Interviewer: What chemical problem does this site on the polyketide cyclase from Pelomonas aquatica pose?

Designer: It spreads nonpolar side chains across helix, strand and loop, with acidic residues and exposed backbone among them. A binder has to cover the greasy parts while accommodating their polar neighbours.

Interviewer: The target sequence is: MSDARTLATERLLPAPPKRVWQAFADPAQLARWWGPEGFTNEFETCDFREGGAWRSTMIGPDGARYANESRFGALLPRQRIVVDHVSPPRFVLTVTLEAEGGGTRVGWSQCFETAELRQALQAICIPANEQNLDRLARVLAAGAP

The starting minibinder, 75 residues long, is: MSLKEKFREYYAKNSALAKFLKRMEAEAKEALKNSKDKKEKEEAIQDLQFAPMAMELFFFRFLRELRRRRRRRRR

What kind of evidence do we have?

Designer: All structures and binding effects here are computed predictions, not laboratory measurements. Each variant is compared with the template, the best design so far.

Interviewer: Is the binder edit Phe50Tyr enhancing, neutral or detrimental?

Designer: Strongly detrimental, by prediction. Phe50, on binder helix 3, rests against the target's Pro88, Pro89 and Leu121, and with tyrosine the binder has no reliable placement. The added hydroxyl probably suits that nonpolar patch poorly.

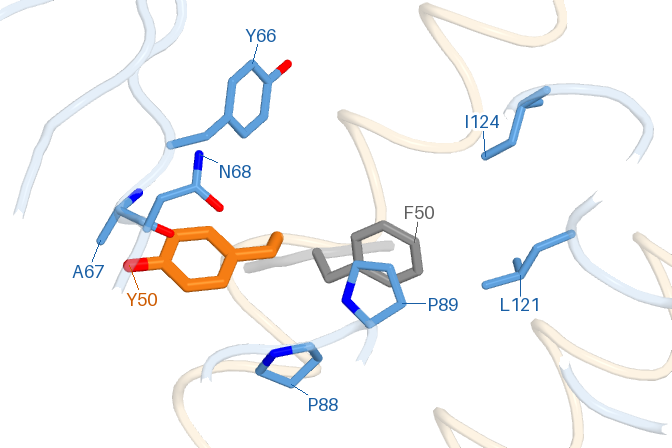
Phe50Tyr overlaid on the template's pose, with the old side chain gray, the new one orange, and target residues including Pro88, Pro89 and Leu121 blue. Dashes in these pictures mark polar contacts in a single prediction; some don't hold up in repeat predictions, and the text doesn't count them.

Interviewer: Suppose Met53Tyr is present. Is this a poorer binder?

Designer: Yes, it is predicted to be poorer. Met53, on helix 3, meets the target's Phe39, Met58 and Tyr66, whereas tyrosine loses Met58. A flexible chain may follow this surface better than a rigid ring.

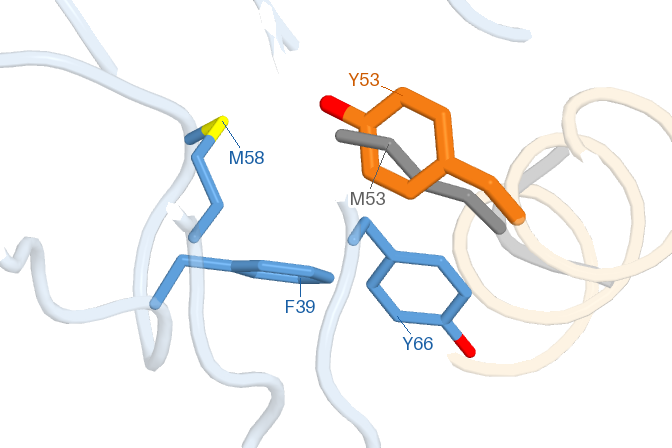
Met53Tyr beside target Phe39, Met58 and Tyr66.

Interviewer: Should Leu17Ile/Phe20Ile/Met53Glu/Glu56Leu keep, gain or lose binding?

Designer: It is expected to lose a great deal. In the template, Phe20 on helix 2 covers the target's Leu117, Ala120 and Leu121, and Glu56 hydrogen-bonds to target Tyr66. The variant has no dependable pose. A charge in Met53's nonpolar surroundings may hurt, but the edits cannot be separated.

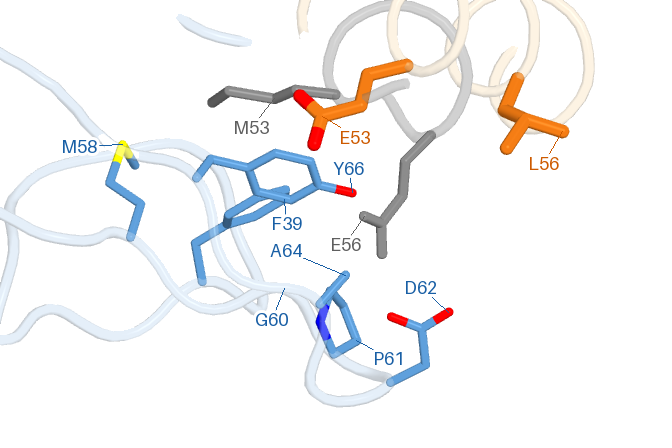
Glu56Leu and Met53Glu overlaid on the template's pose near target Phe39, Met58 and Tyr66.

Interviewer: What does Phe20His do to binding?

Designer: Nothing notable; predicted binding holds steady, and the template stays. Histidine keeps the target's Leu117 and Ala120 while losing Leu121, so a smaller flat ring apparently covers enough.

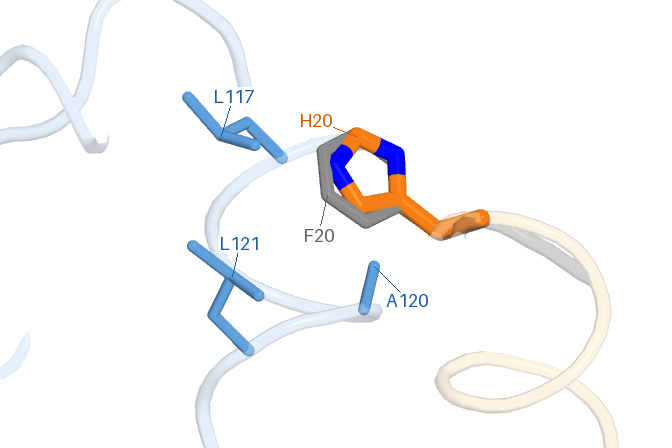
Phe20His beside target Leu117, Ala120 and Leu121.

Interviewer: How would you classify Glu56Val?

Designer: Neutral in the prediction, so it is not adopted. This helix 3 glutamate bonds to target Tyr66 but sits near the like charge of target Asp62. Valine touches target Pro61 instead, and relief from repulsion may offset the lost hydrogen bond.

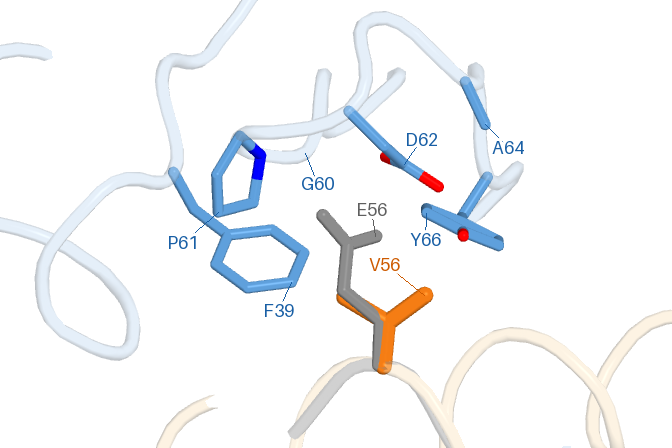
Glu56Val near target Pro61, Asp62 and Tyr66.

Interviewer: Would Leu17Ile/Phe20Ile/Glu56Arg/Phe58Val make a poorer binder?

Designer: Yes, a far poorer one as modelled. Its placement becomes uncertain. Phe20's ring goes, as does Phe58's, which lies against the target's Ala123 and Ile124. That could outweigh any attraction between Arg56 and target Asp62, though no single edit can be blamed.

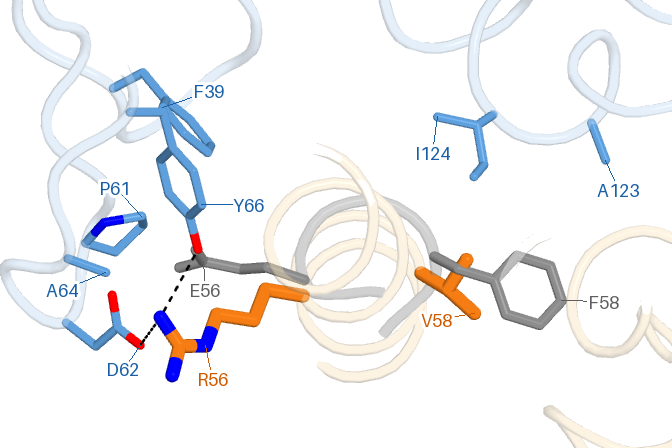
Glu56Arg and Phe58Val with target Asp62, Tyr66, Ala123 and Ile124.

Interviewer: Is Gln46Val expected to keep, gain or lose binding?

Designer: It is expected to lose heavily. Gln46 on helix 3 touches target Pro88, and with valine no convincing complex emerges. Valine may be too short, and its branching near the backbone is unfavorable in helices.

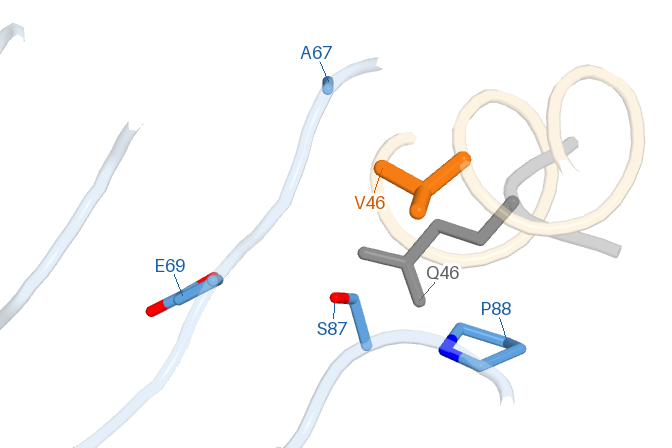
Gln46Val near target Ala67, Glu69, Ser87 and Pro88.

Interviewer: What does Leu17Phe do?

Designer: It strengthens predicted binding and enters the template. Leu17, on helix 2, only grazes the target's Ala120, Leu121 and Ile124. Phenylalanine settles against Leu121 and Ile124, plausibly filling a nonpolar gap that leucine leaves open.

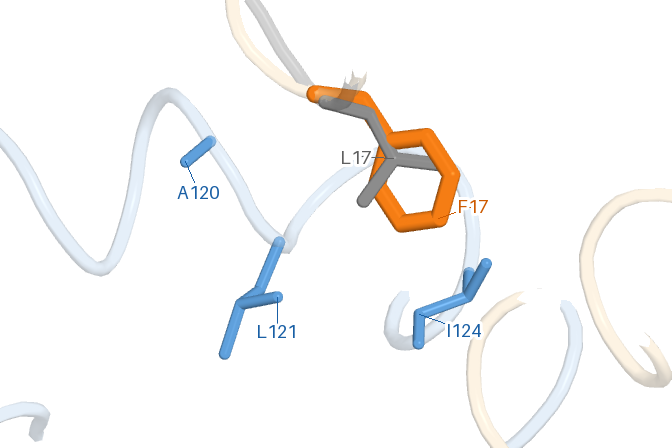
Leu17Phe beside target Ala120, Leu121 and Ile124.

Interviewer: Is Phe60Asn enhancing, neutral or detrimental?

Designer: Enhancing, by prediction, and it is carried forward. Phe60 on helix 3 leans on target Pro61, while asparagine makes no lasting contact with the target. The contacts do not explain this gain.

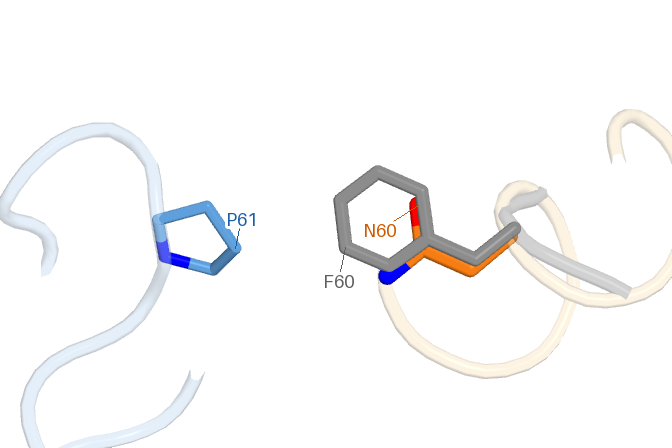
Phe60Asn near target Pro61.

Interviewer: Suppose helix 3 carries Gln46Trp/Gln49Asn/Glu56His/Leu57Ile. Does binding suffer?

Designer: No, modelled binding improves, and this becomes the template. Trp46 keeps target Pro88 and adds Ala67, Glu69 and Ser87. Where Gln49 only brushes target Tyr66, Asn49 hydrogen-bonds to the backbone of target Ala67. His56 keeps the Tyr66 hydrogen bond, removes the negative charge near target Asp62, and nestles against the target's Phe39, Gly60, Pro61 and Tyr66. Ile57 retains leucine's partners, target Pro36, Phe39 and Ile124.

Other binder residues shift too. Phe17 gains packing with target Ala123 as Phe58 and Arg61 lose it, Met53 trades target Phe39 for Asn68, and Asn60 bonds to the backbone of target Glu37. Broader coverage and better polar pairing probably help, but no edit earns the credit alone.

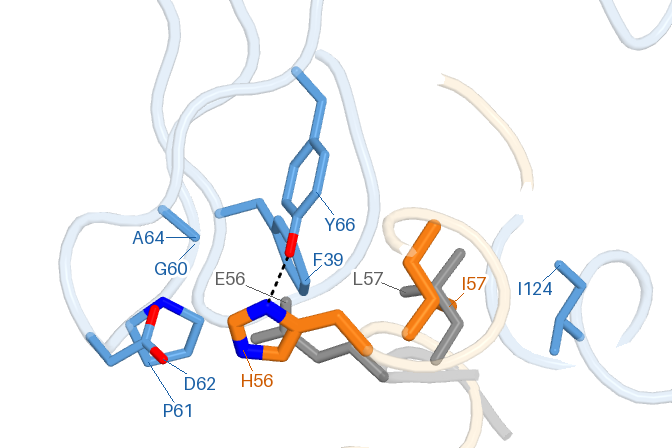
Glu56His and Leu57Ile among target Phe39, Pro61, Tyr66 and Ile124.

Interviewer: Should Trp46Phe/Asp47Leu/Met53Arg/Arg64Asn keep, gain or lose binding?

Designer: A large loss is predicted. These helix 3 edits shrink Trp46's ring, replace an aspartate that skims target Pro88, put a charge where Met53 meets target Tyr66 and Asn68, and shorten the residue reaching target Glu37. No trustworthy pose remains, and the cause is unresolved.

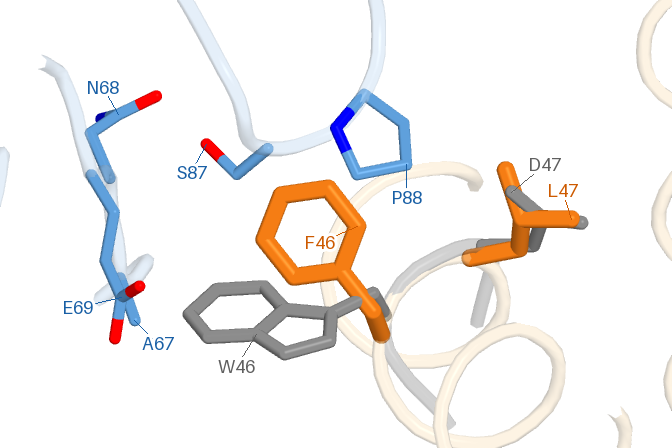
Trp46Phe and Asp47Leu overlaid on the template's pose near target Ala67, Glu69 and Pro88.

Interviewer: What does Ala16Leu do to binding?

Designer: Computed binding holds steady, and alanine stays. Either residue at this helix 2 position only skims the target's Gln119 and Ala120, so the extra bulk seems to find nothing to fill.

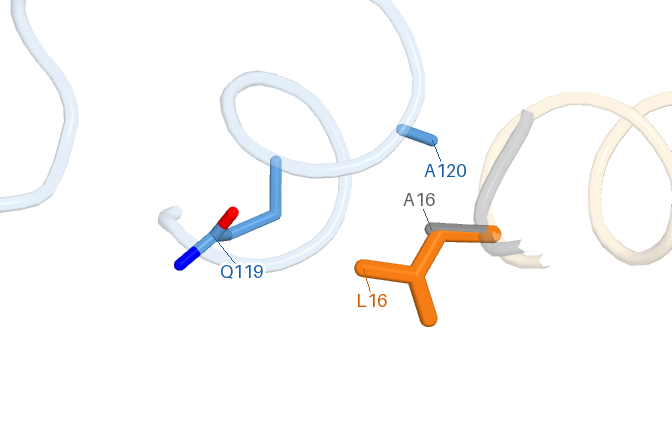
Ala16Leu near target Gln119 and Ala120.

Interviewer: How would you classify Glu40Leu?

Designer: Neutral as modelled, leaving the template unchanged. Neither side chain at this helix 3 position holds a contact with the target, which probably explains the indifference.

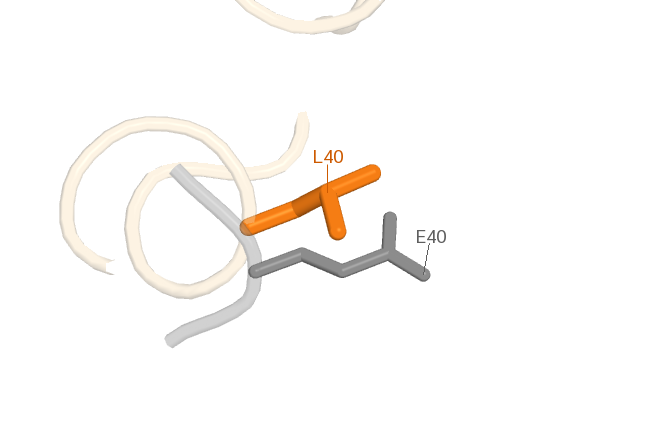
Glu40Leu, with no target residue close enough to draw.

Interviewer: Would His56Leu make a poorer binder?

Designer: Yes, a much poorer one by prediction. The binder no longer docks convincingly. Leucine cannot hydrogen-bond to target Tyr66 or present a flat ring to Phe39, Gly60 and Pro61. Valine is tolerated in the starting design, but there it replaces a glutamate with mixed effects; with histidine and its new neighbours, there seems more to lose.

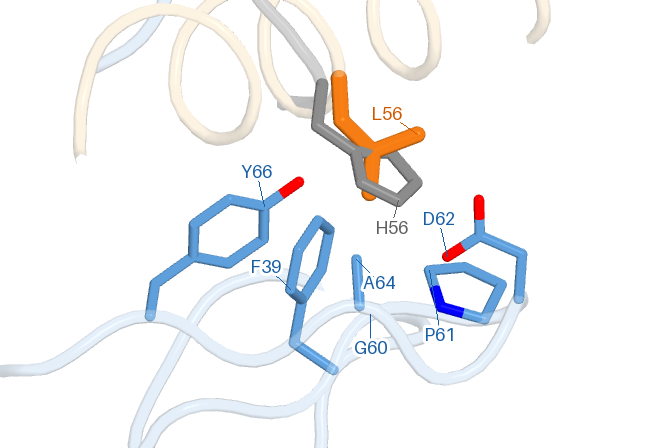
His56Leu overlaid on the template's pose near target Phe39, Gly60, Pro61 and Tyr66.

Interviewer: Is Phe20Asn likely to keep, gain or lose binding?

Designer: It is predicted to lose badly, and the pose becomes doubtful. Small, polar asparagine probably cannot cover the target's Leu117, Ala120 and Leu121. Given the earlier tolerance of histidine, losing the ring seems to matter more than adding polarity.

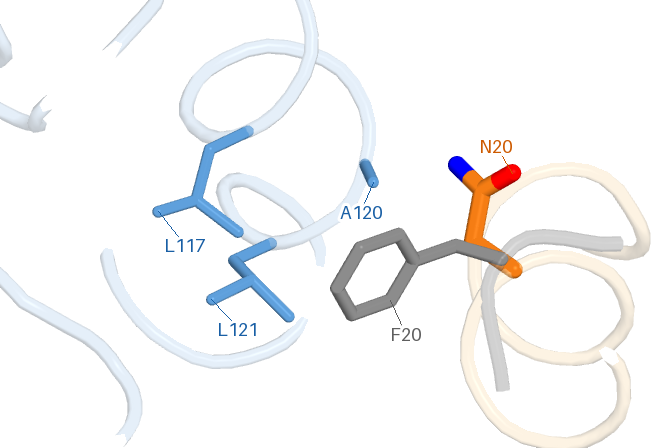
Phe20Asn overlaid on the template's pose beside target Leu117, Ala120 and Leu121.

Interviewer: What does Phe58Gly do?

Designer: It sharply weakens predicted binding, leaving no settled placement. Glycine removes the ring resting on target Ile124 and may also loosen helix 3.

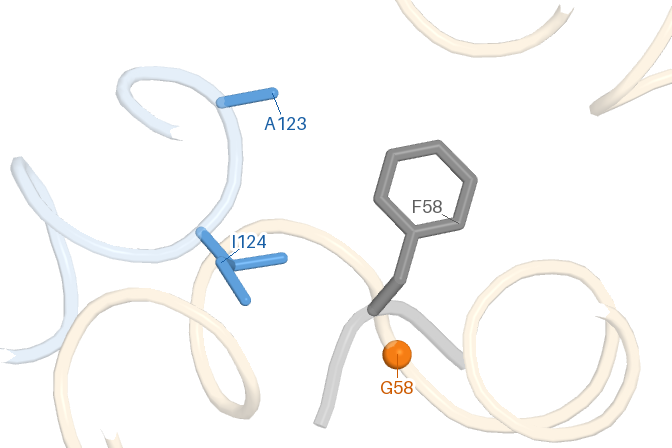
Phe58Gly overlaid on the template's pose near target Ala123 and Ile124.

Interviewer: Is Asn49Val/Pro52Met/His56Leu/Ile57Tyr enhancing, neutral or detrimental?

Designer: Severely detrimental as modelled, with no credible complex. It removes the side chains that bond to target Ala67 and Tyr66, replaces a proline touching Tyr66, and enlarges the residue facing target Pro36, Phe39 and Ile124. His56Leu alone is very damaging, so the other edits cannot be judged.

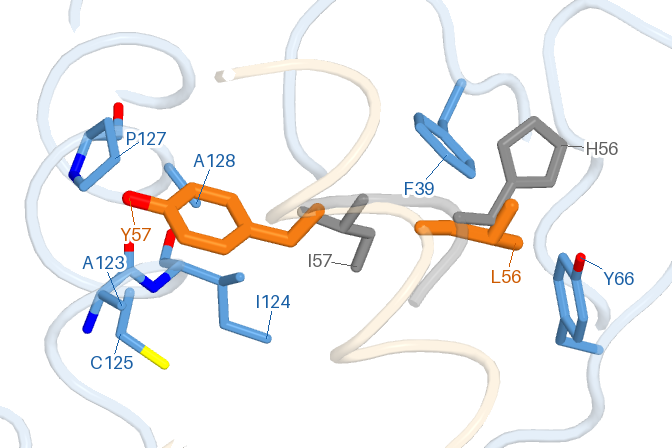
Ile57Tyr and His56Leu overlaid on the template's pose near target Phe39, Tyr66 and Ile124.

Interviewer: Suppose Phe17Lys is present. Is the binder poorer?

Designer: Yes, far poorer in the prediction. Phe17 lies against the target's Leu121, Ala123 and Ile124, and with lysine the binder cannot be placed reliably. Burying a charge on that nonpolar surface is probably costly.

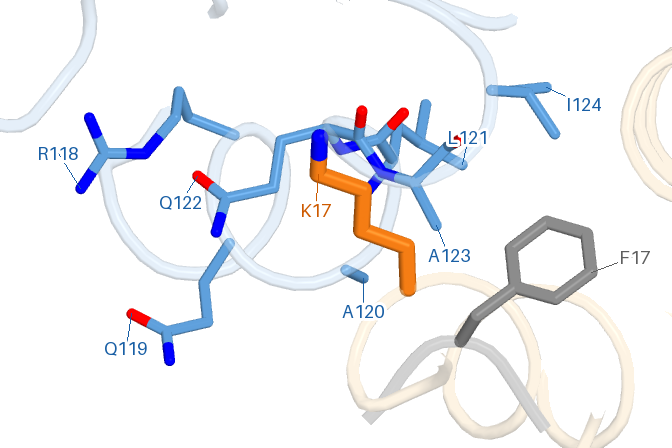
Phe17Lys overlaid on the template's pose near target Leu121, Ala123 and Ile124.

Interviewer: Which design is best overall?

Designer: The one carrying Leu17Phe/Gln46Trp/Gln49Asn/Glu56His/Leu57Ile/Phe60Asn. It is predicted to bind far better than the starting design, with a confidently modelled interface. Its sequence is: MSLKEKFREYYAKNSAFAKFLKRMEAEAKEALKNSKDKKEKEEAIWDLNFAPMAMHIFFNRFLRELRRRRRRRRR

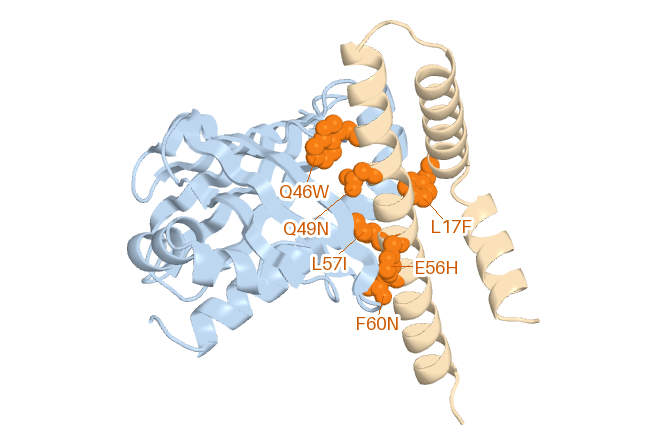
The final complex, with the target pale blue, the binder pale orange, and side chains that differ from the start as orange spheres.

Interviewer: What does this target want from a binder?

Designer: The predictions favor nonpolar rings against the target's helical stretch from Leu117 to Ile124 and its Pro88 and Pro89 loop. That means phenylalanine at binder positions 17, 20, 50 and 58, with histidine tolerated at 20 in the starting design. Flexible Met53 suits the surface around target Tyr66, and isoleucine or leucine at 57 spans target Phe39 and Ile124.

They also favor His56, which combines packing with a hydrogen bond to target Tyr66, and asparagine over phenylalanine at 60. Broad Trp46 and backbone-bonding Asn49 are supported only as part of a group, while Arg61 and Arg64 add contacts with target Ala123 and Glu37. Leucine at 16 or 40 offers no predicted gain. The predictions argue against lysine at 17, asparagine at 20, valine at 46, tyrosine at 50 or 53, leucine at 56 and glycine at 58.